# An antibody Fv against Replication factor A protein 3

The target is Replication factor A protein 3 from Mycenaceae: MSTSTESFSSQRVNSSLLPSYTGKAVRLTCRPLRTSAAGWTVQAPDGGEVTVTLLSDQLSSDSFYEVKGQVVNGTTVKALQVMKLEDTLDMALVNDTINMMHDPRFFNKIFVEE

The starting Fv, numbered sequentially along each chain: VH: EVQLQESGPSLVKPSQTLSLTCSVTGDEVTSETWSWIRKFPGNKLEYMGYIDFSGNIKYHPSLKSRISITRDTSKNQYYLQLNSVTTEDTATYYCASREGDVWGAGTTVTVSS VL: DIVLTQSPATLSVTPGDSVSLSCRASQSVVDRLHWYQQKSHESPRLLIKYASIRNSGIPSRFSGSGSGTDFTLSINSVETEDFGMYFCQQDLKGQSTFGGGTKLEIK

Backbone model:
Amino acid sequence: MSTSTESFSSQRVNSSLLPSYTGKAVRLTCRPLRTSAAGWTVQAPDGGEVTVTLLSDQLSSDSFYEVKGQVVNGTTVKALQVMKLEDTLDMALVNDTINMMHDPRFFNKIFVEE
Amino acid sequence: EVQLQESGPSLVKPSQTLSLTCSVTGDEVTSETWSWIRKFPGNKLEYMGYIDFSGNIKYHPSLKSRISITRDTSKNQYYLQLNSVTTEDTATYYCASREGDVWGAGTTVTVSS
Amino acid sequence: DIVLTQSPATLSVTPGDSVSLSCRASQSVVDRLHWYQQKSHESPRLLIKYASIRNSGIPSRFSGSGSGTDFTLSINSVETEDFGMYFCQQDLKGQSTFGGGTKLEIK
């Protein structure tokens, strides 16, 4: 509890997957678009816009970030951590990887059998 | 609703500095990344540069020696300065959000003696 | 600089025709390719972002495709309000650039 034990079970998601992770911690690769009193609006790998609250860091429009946060709903994540990534990132490739990891055939074989 | 409006001189003499203002309404100038883009006669567009929500600035390399983009949060405005203008700087100048979804109406600037 | 070459330079069509506009990049821009429309005496209007994502409020007759170096804007059943200039833009590298434009005009 005093130090969060990080596991690989924190899943990388895009914006379309957020409803499936309500209440859970996720990792969101993103690019900041705008800020307001409500928090940051960022772009997810699938192009969807996500509101990230509780993030006080000053972000750069030229950088990509990974936000570890708790999913509030299909459009909103509460930030727990933010990590700056490389300035050049292929978001379409990131998105393809996320979708592959969530393919029911792979996901079912690893976690749950139907 | 976010609105952008350019203002400044319509005529500037060669070798002088072109100064333009973009007034932002419906949003804070610190909430987004804002850019300057110009359209030359003949329908050629050039992306000049931007200032982001954190105050970071980026310029087109061909303009870097003569361009300045700044902002004033108390007036909710951001600015373009272009030094040492020539007739080749005659264009319609736009302010726009970096994402390209909000544009000002544009202001035509002629550089002529 | 990444050069964007748009073709054709001019495309003359009758309302109701379907058209495709090409934008080719001198090097890969991945999916960082955006499409704008500009009508006479108006500001540019964002149509498609990231090669294929329609901007909010853009009619479904507009669609985009492609990745890397070859990109296409498609307009199904051109309407009279669609005539004007079309520009592609890349923003992958710090020097954002625009293509030279395609003029869509009435035949």

All structures and effects described here are computed predictions for the binding interface, and none has been measured.

## The heavy-chain loops and CDR-L2

The first step is H:Asp52Tyr in CDR-H2 (H: and L: mark the binder's heavy and light chains; target residues have no prefix). All told, the variant is predicted to bind far more weakly than the starting design, which remains our reference. H:Asp52 lies against Ser61 in a target loop, hydrogen bonding to both its side chain and its backbone. With tyrosine, the complex cannot be placed reliably. A large ring probably has no room where a compact carboxylate meets the loop so closely.

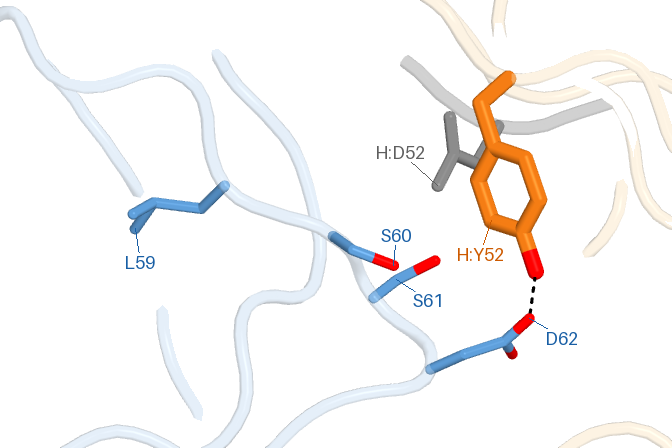
H:Asp52Tyr beside Leu59, Ser60, Ser61 and Asp62, with the old side chain gray, the new one orange and target residues blue. Throughout, dashed lines are the polar contacts of just the one model drawn; the description keeps to bonds found in a majority of the models.

Next comes H:Glu32Asp in CDR-H1. What this does to predicted binding is essentially nothing, and the reference stays. The glutamate rests against Arg34, on a target strand, and forms a salt bridge with it. Aspartate, one methylene shorter, keeps the packing but loses the bridge. That suggests the ion pair is worth little, as is often true where water competes for the charges.

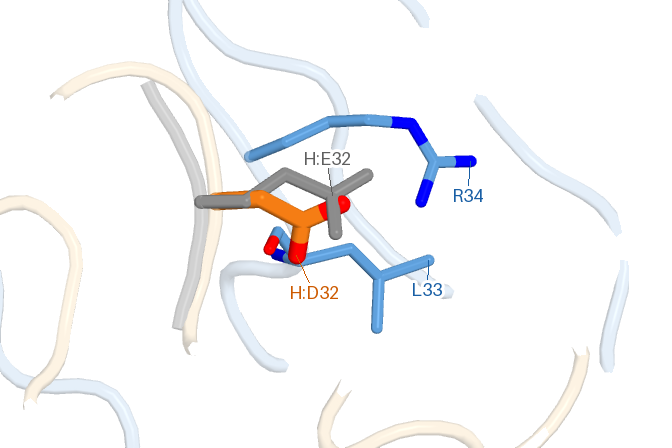
H:Glu32Asp with target Leu33 and Arg34.

Back in CDR-H2, the H:Lys58Arg swap leaves modelled affinity about where it was, so it is not kept. The lysine only grazes Asp62, whereas arginine reaches it to form a salt bridge. The new pair looks attractive, but the cost of desolvating and ordering a long charged side chain may cancel the gain.

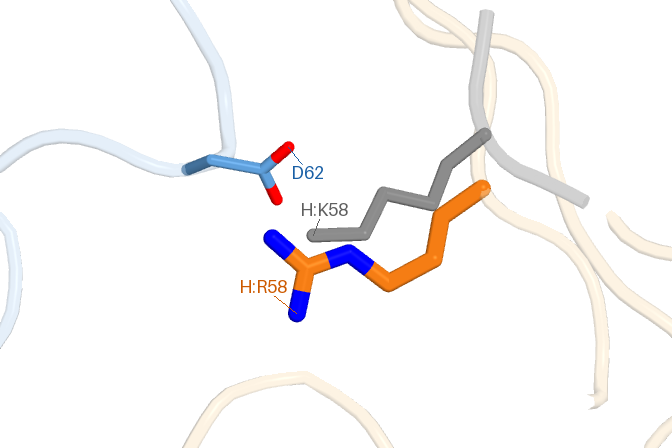
H:Lys58Arg with target Asp62.

Turning to CDR-L2, predicted binding by the L:Ile53Thr variant resembles that of the reference, which stands. Isoleucine just brushes Asp46 and Gly47, and the smaller, more polar threonine makes no lasting contact. This position seems to lie at the rim, with little to lose.

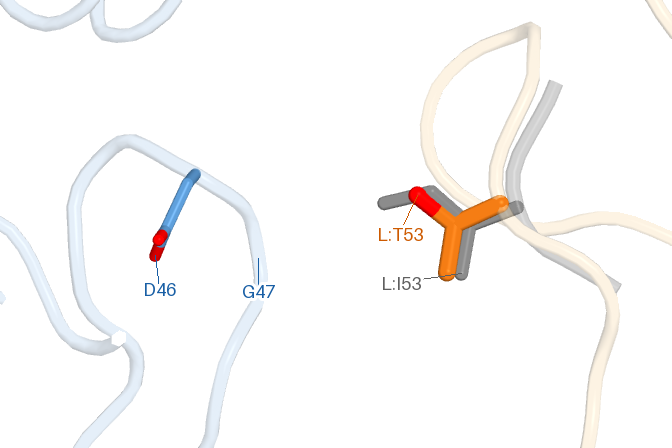
L:Ile53Thr near target Asp46 and Gly47.

## CDR-H2 and the Gln58–Asp62 loop

The next step combines H:Ser54Ile with L:Ile53Ser. Relative to the reference, the pair greatly weakens the predicted association and is dropped. H:Ser54 sits against Gln58 and hydrogen bonds to the backbone of Leu59, something an isoleucine side chain cannot do. The variant has no dependable binding geometry to inspect. Since L:53 tolerated threonine, I suspect the heavy-chain swap, although this step cannot separate them.

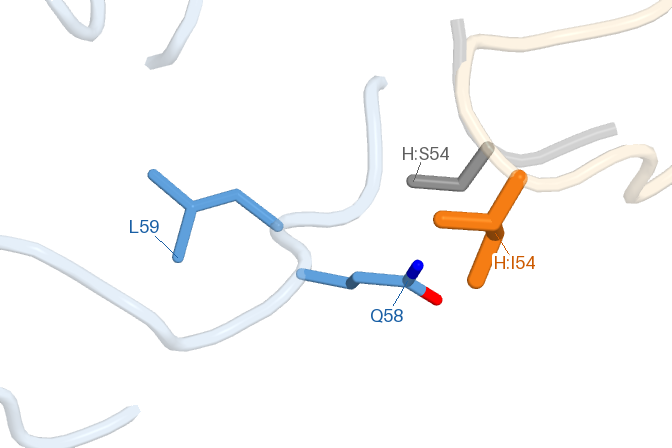
H:Ser54Ile with target Gln58 and Leu59.

Now H:Ser54Asn is paired with H:Ile57Thr, also in CDR-H2. In the calculations, this combination is predicted to strengthen binding, and it becomes the reference. Asparagine retains the packing on Gln58 and the bond to the Leu59 backbone, and adds a hydrogen bond to Gln58. An amide can both donate and accept, which suits a glutamine next to exposed backbone.

Neither residue at H:57 holds a contact with the target, so the asparagine is the likelier contributor, but it is not tested alone. There are losses nearby as well: H:Asp52 gives up its bond to the Ser61 backbone, and H:Arg98 its bond to the Ser61 side chain.

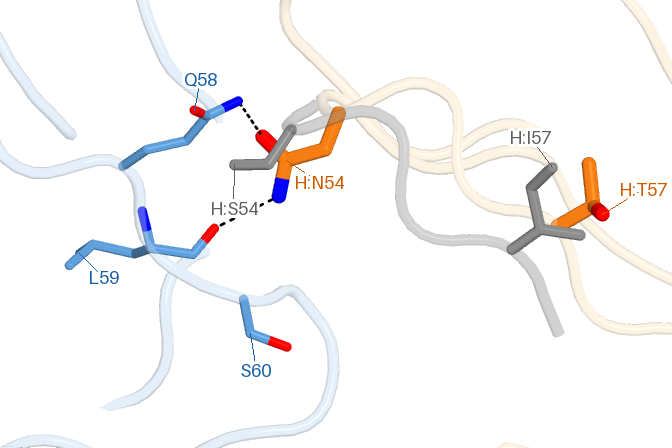
H:Ser54Asn and H:Ile57Thr, with target Gln58, Leu59 and Ser60.

We then take H:Phe53Ala together with L:Asp31Phe in CDR-L1. Overall, this variant is expected to bind much more weakly, and the reference is unchanged. H:Phe53 nestles among Pro32, Leu33, Trp40, Ser60 and Ser61, bridging the target's strands and loop, and a methyl group could hardly fill that space. L:Asp31 lies near the like charge of Asp90 but hydrogen bonds to the backbone of Ala92, which phenylalanine's side chain cannot do. No convincing complex emerges, and either swap could be responsible.

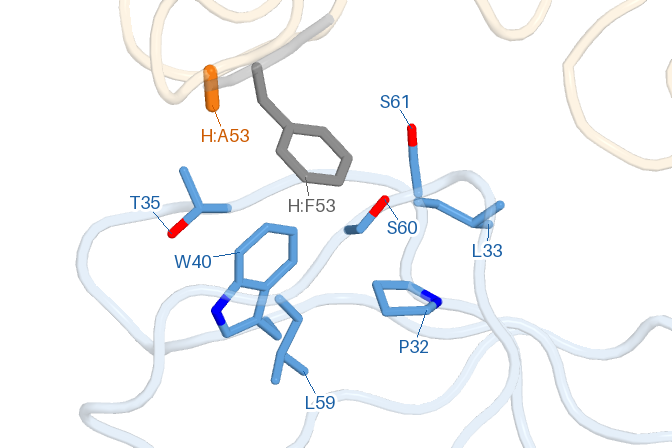
H:Phe53Ala among target Pro32, Leu33, Thr35, Trp40, Leu59, Ser60 and Ser61.

## Around Arg34, Thr35 and Asp62

Here H:Glu32Ala comes with L:Arg54Leu in CDR-L2. Their effect on computed binding is next to nothing, and neither is carried forward. Alanine loses the salt bridge to Arg34 and only skims that residue and Leu33. L:54 has no persistent target contact as arginine or leucine. Together with the aspartate result, this argues that H:Glu32 is dispensable.

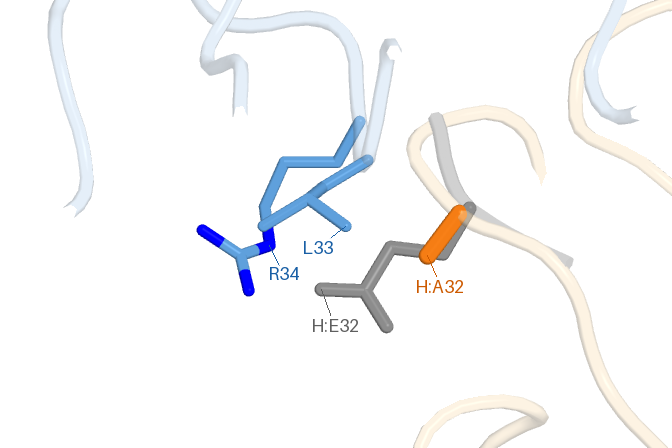
H:Glu32Ala with target Leu33 and Arg34.

The H:Tyr50Phe swap in CDR-H2 spares predicted affinity without raising it, so tyrosine stays. Removing the hydroxyl removes a hydrogen bond to Asp62, leaving the ring in glancing contact with Ser61 and Asp62. That bond apparently adds little, perhaps because H:Arg98 already pairs with the same carboxylate.

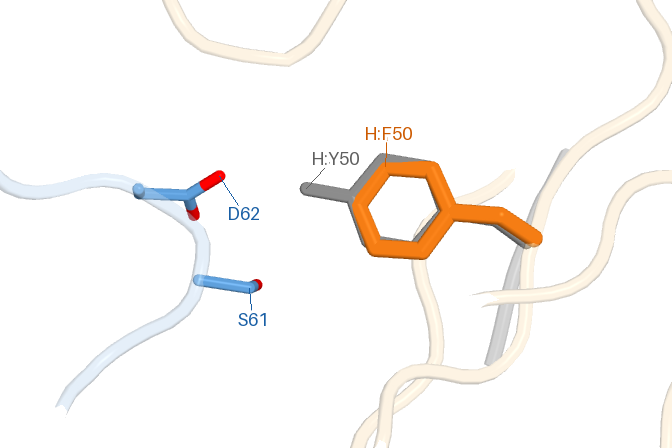
H:Tyr50Phe with target Ser61 and Asp62.

The following step joins H:Tyr50Arg and H:Phe53Tyr. Modelled binding by this variant trails that of the reference, and it is set aside. H:Arg50 hydrogen bonds to Ser61 and forms a salt bridge with Asp62. H:Lys58 also pairs with Asp62, while H:Arg98 loses its own bridge and bonds to the Pro32 backbone. H:Tyr53 keeps Leu33, Trp40 and Ser61, trades Pro32 and Ser60 for Arg34, and bonds to the backbones of Leu59 and Ser61. Farther off, L:Tyr50 comes to rest on Arg31.

So a wealth of new polar contacts need not help. Crowding positive charge around Asp62 may displace a better partner, or the added hydroxyl may disturb the ring's fit; we cannot tell which.

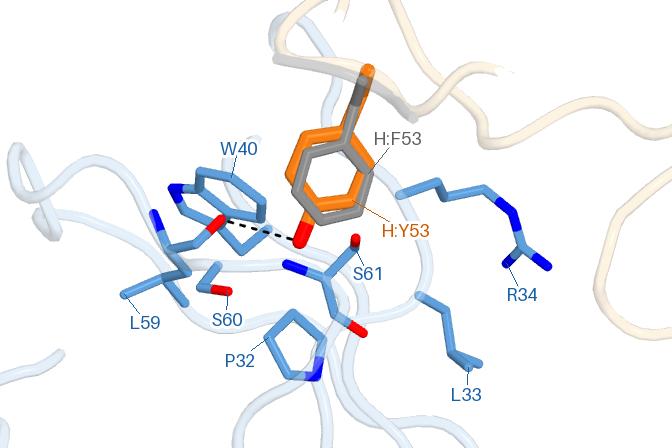
H:Phe53Tyr among target Pro32, Leu33, Arg34, Trp40, Leu59, Ser60 and Ser61.

Relative to the reference, H:Ser31Gln in CDR-H1 does not alter the predicted association, and serine is retained. Both residues lie against Thr35 and make the same main-chain to main-chain hydrogen bond with it. Because that bond does not use the side chain, tolerance here makes sense.

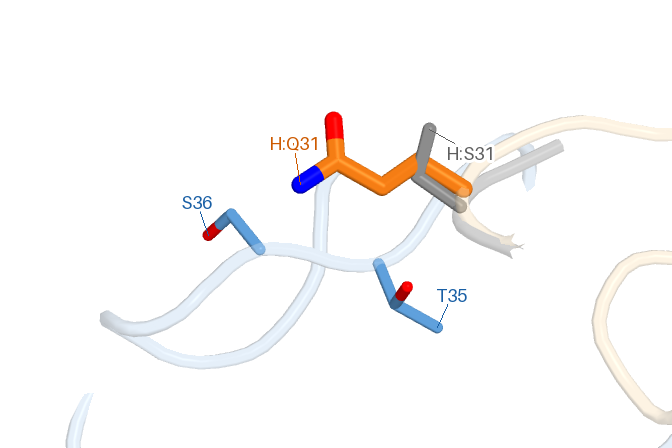
H:Ser31Gln with target Thr35 and Ser36.

## The Thr88–Ala92 segment and Ser61

In CDR-L1 we try L:Val30Leu. The calculations predict stronger binding, and this variant takes over as the reference. Like valine, leucine packs against Asp90, in the loop leading into a target helix, and now L:Leu92 also meets Thr88. The extra carbon and longer reach plausibly give a snugger fit along this segment. As a lone swap, leucine earns the credit, even if the mechanism is an inference.

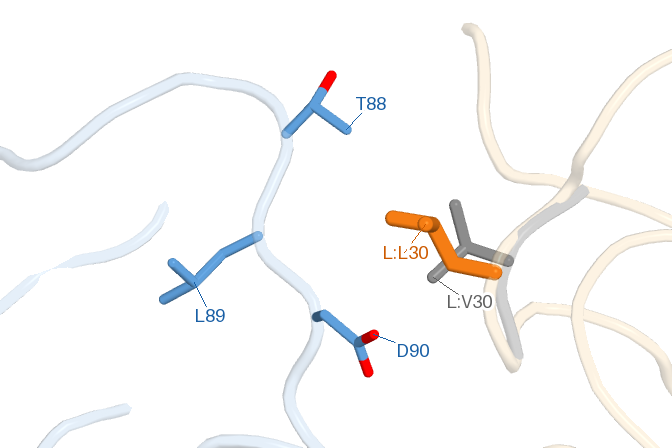
L:Val30Leu with target Thr88, Leu89 and Asp90.

Next is H:Arg98Lys in CDR-H3. On balance, the variant is predicted to bind more weakly, so arginine stays. It hydrogen bonds to the Ser61 backbone and forms a salt bridge with Asp62, despite lying near the positive Arg31. Lysine loses those favorable interactions but remains close to Arg31, and L:Leu92 comes away from Thr88. Charge alone seems insufficient: the reach and broad donor edge of the guanidinium probably let it engage backbone and carboxylate together.

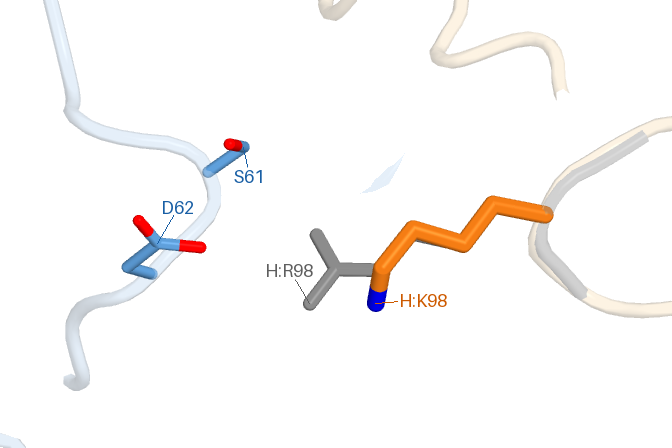
H:Arg98Lys with target Ser61 and Asp62.

Returning to CDR-H2, we have H:Asp52Thr. What it does to expected binding is reduce it sharply, and the reference holds. The aspartate still packs and hydrogen bonds against Ser61, but with threonine no trustworthy arrangement is found. Threonine is small, so bulk cannot explain both this result and the tyrosine one. Both remove the carboxylate, suggesting that its charge and acceptor geometry are what the site needs.

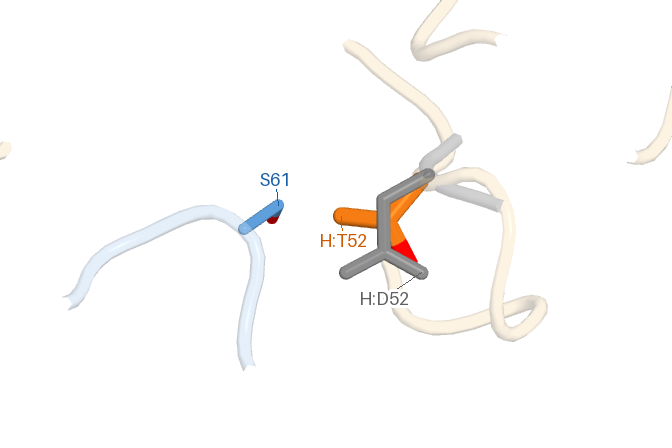
H:Asp52Thr with target Ser61, the variant laid onto the earlier design's pose.

## The light-chain loops

This step combines L:Leu30Val with L:Asp31Gln. The pair compromises predicted affinity and is not adopted. Valine still touches Asp90, but L:Leu92 loses Thr88. Glutamine removes the like-charge encounter with Asp90 and stays against Ala92, yet loses the hydrogen bond to its backbone. Undoing the leucine gain could account for the decline by itself, so glutamine's own effect remains open.

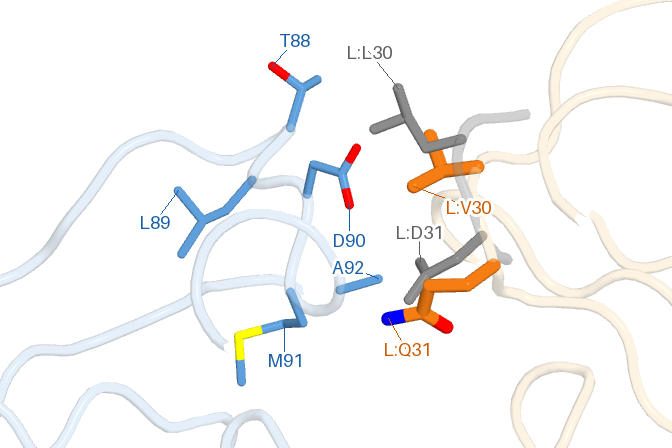
L:Asp31Gln and L:Leu30Val with target Thr88, Leu89, Asp90, Met91 and Ala92.

In CDR-L2, computed binding by the L:Tyr50Asn variant surpasses that of the reference, which it replaces. Tyrosine hydrogen bonds to Arg31 and Gln43, both on target strands, and leans on Gln43. Asparagine keeps only the bond to Gln43. Meanwhile L:Arg32 packs against Arg31 despite their like charges, and L:Leu92 leaves Thr88. The contacts do not readily explain the gain; perhaps removing the ring lets the surfaces settle together. Evidently the Thr88 contact is not required for a better prediction.

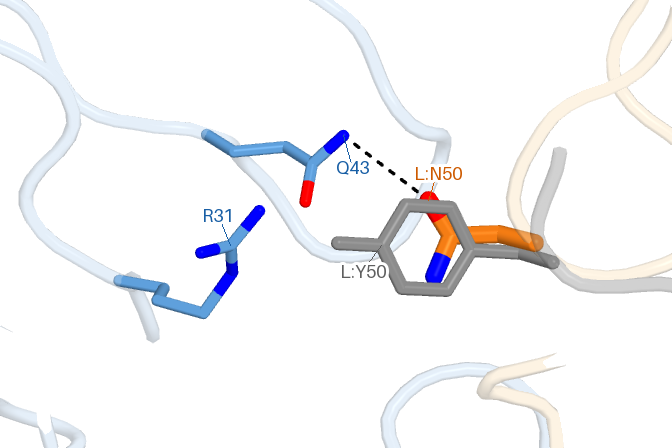
L:Tyr50Asn with target Arg31 and Gln43.

We then pair H:Asn54Ile with L:Leu30Lys. Against the reference, they weaken the modelled association, and neither is kept. Isoleucine still lies on Gln58 but loses the hydrogen bonds to it and to the Leu59 backbone, while H:Phe53 slips off Ser60. Lysine packs on Thr88 and Asp90 and bonds to the side chain and backbone of Thr88, and L:Leu92 regains that residue too. Both variants with isoleucine at H:54 fare worse, consistent with a need for a polar side chain, though each carries a second swap.

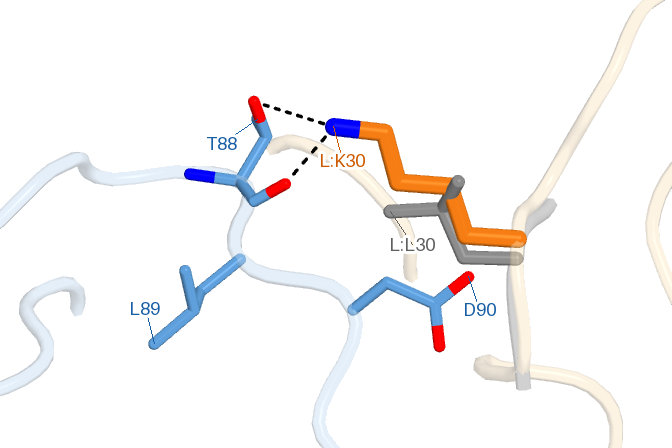
L:Leu30Lys with target Thr88, Leu89 and Asp90.

## What the target wants

The best design carries H:Ser54Asn, H:Ile57Thr, L:Val30Leu and L:Tyr50Asn. It is predicted to bind far better than the starting Fv, with a confidently modelled interface.

Its sequence is: VH: EVQLQESGPSLVKPSQTLSLTCSVTGDEVTSETWSWIRKFPGNKLEYMGYIDFNGNTKYHPSLKSRISITRDTSKNQYYLQLNSVTTEDTATYYCASREGDVWGAGTTVTVSS VL: DIVLTQSPATLSVTPGDSVSLSCRASQSVLDRLHWYQQKSHESPRLLIKNASIRNSGIPSRFSGSGSGTDFTLSINSVETEDFGMYFCQQDLKGQSTFGGGTKLEIK

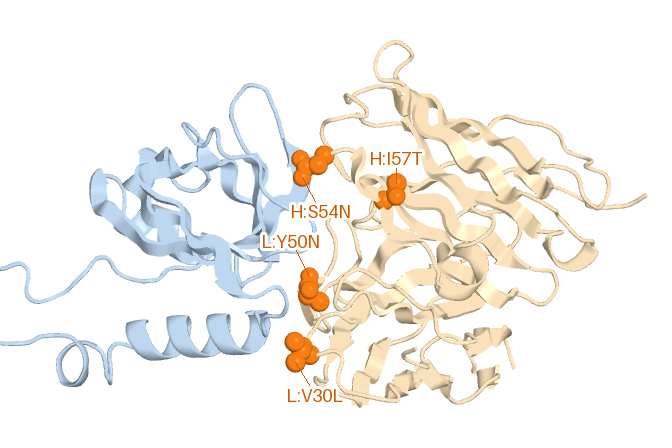
The whole final complex, with the target pale blue, the binder pale orange and side chains that differ from the start as orange spheres.

The predictions favor precise polar recognition of the Gln58–Asp62 loop: aspartate at H:52 for Ser61, and arginine at H:98 for the Ser61 backbone and Asp62. They also support a small hydrogen-bonding residue at H:54, preferably asparagine, and phenylalanine at H:53 against Pro32, Leu33 and Trp40, though that evidence comes from paired swaps. On the light chain they favor leucine over valine at L:30 beside Asp90, and asparagine over tyrosine at L:50 facing Gln43. Aspartate at L:31 is the cautious choice. H:Glu99 pairs with Arg31 but is untested.

There appears to be latitude at H:31, H:32, H:58, L:53 and L:54, and the H:Tyr50 hydroxyl is optional. The models argue against replacing the H:52 carboxylate or substituting lysine at H:98 and, less firmly, against isoleucine at H:54 or shrinking H:53. Nor do they reward extra charge pairing at Asp62: a new salt bridge or hydrogen bond is not in itself a sign of better predicted binding.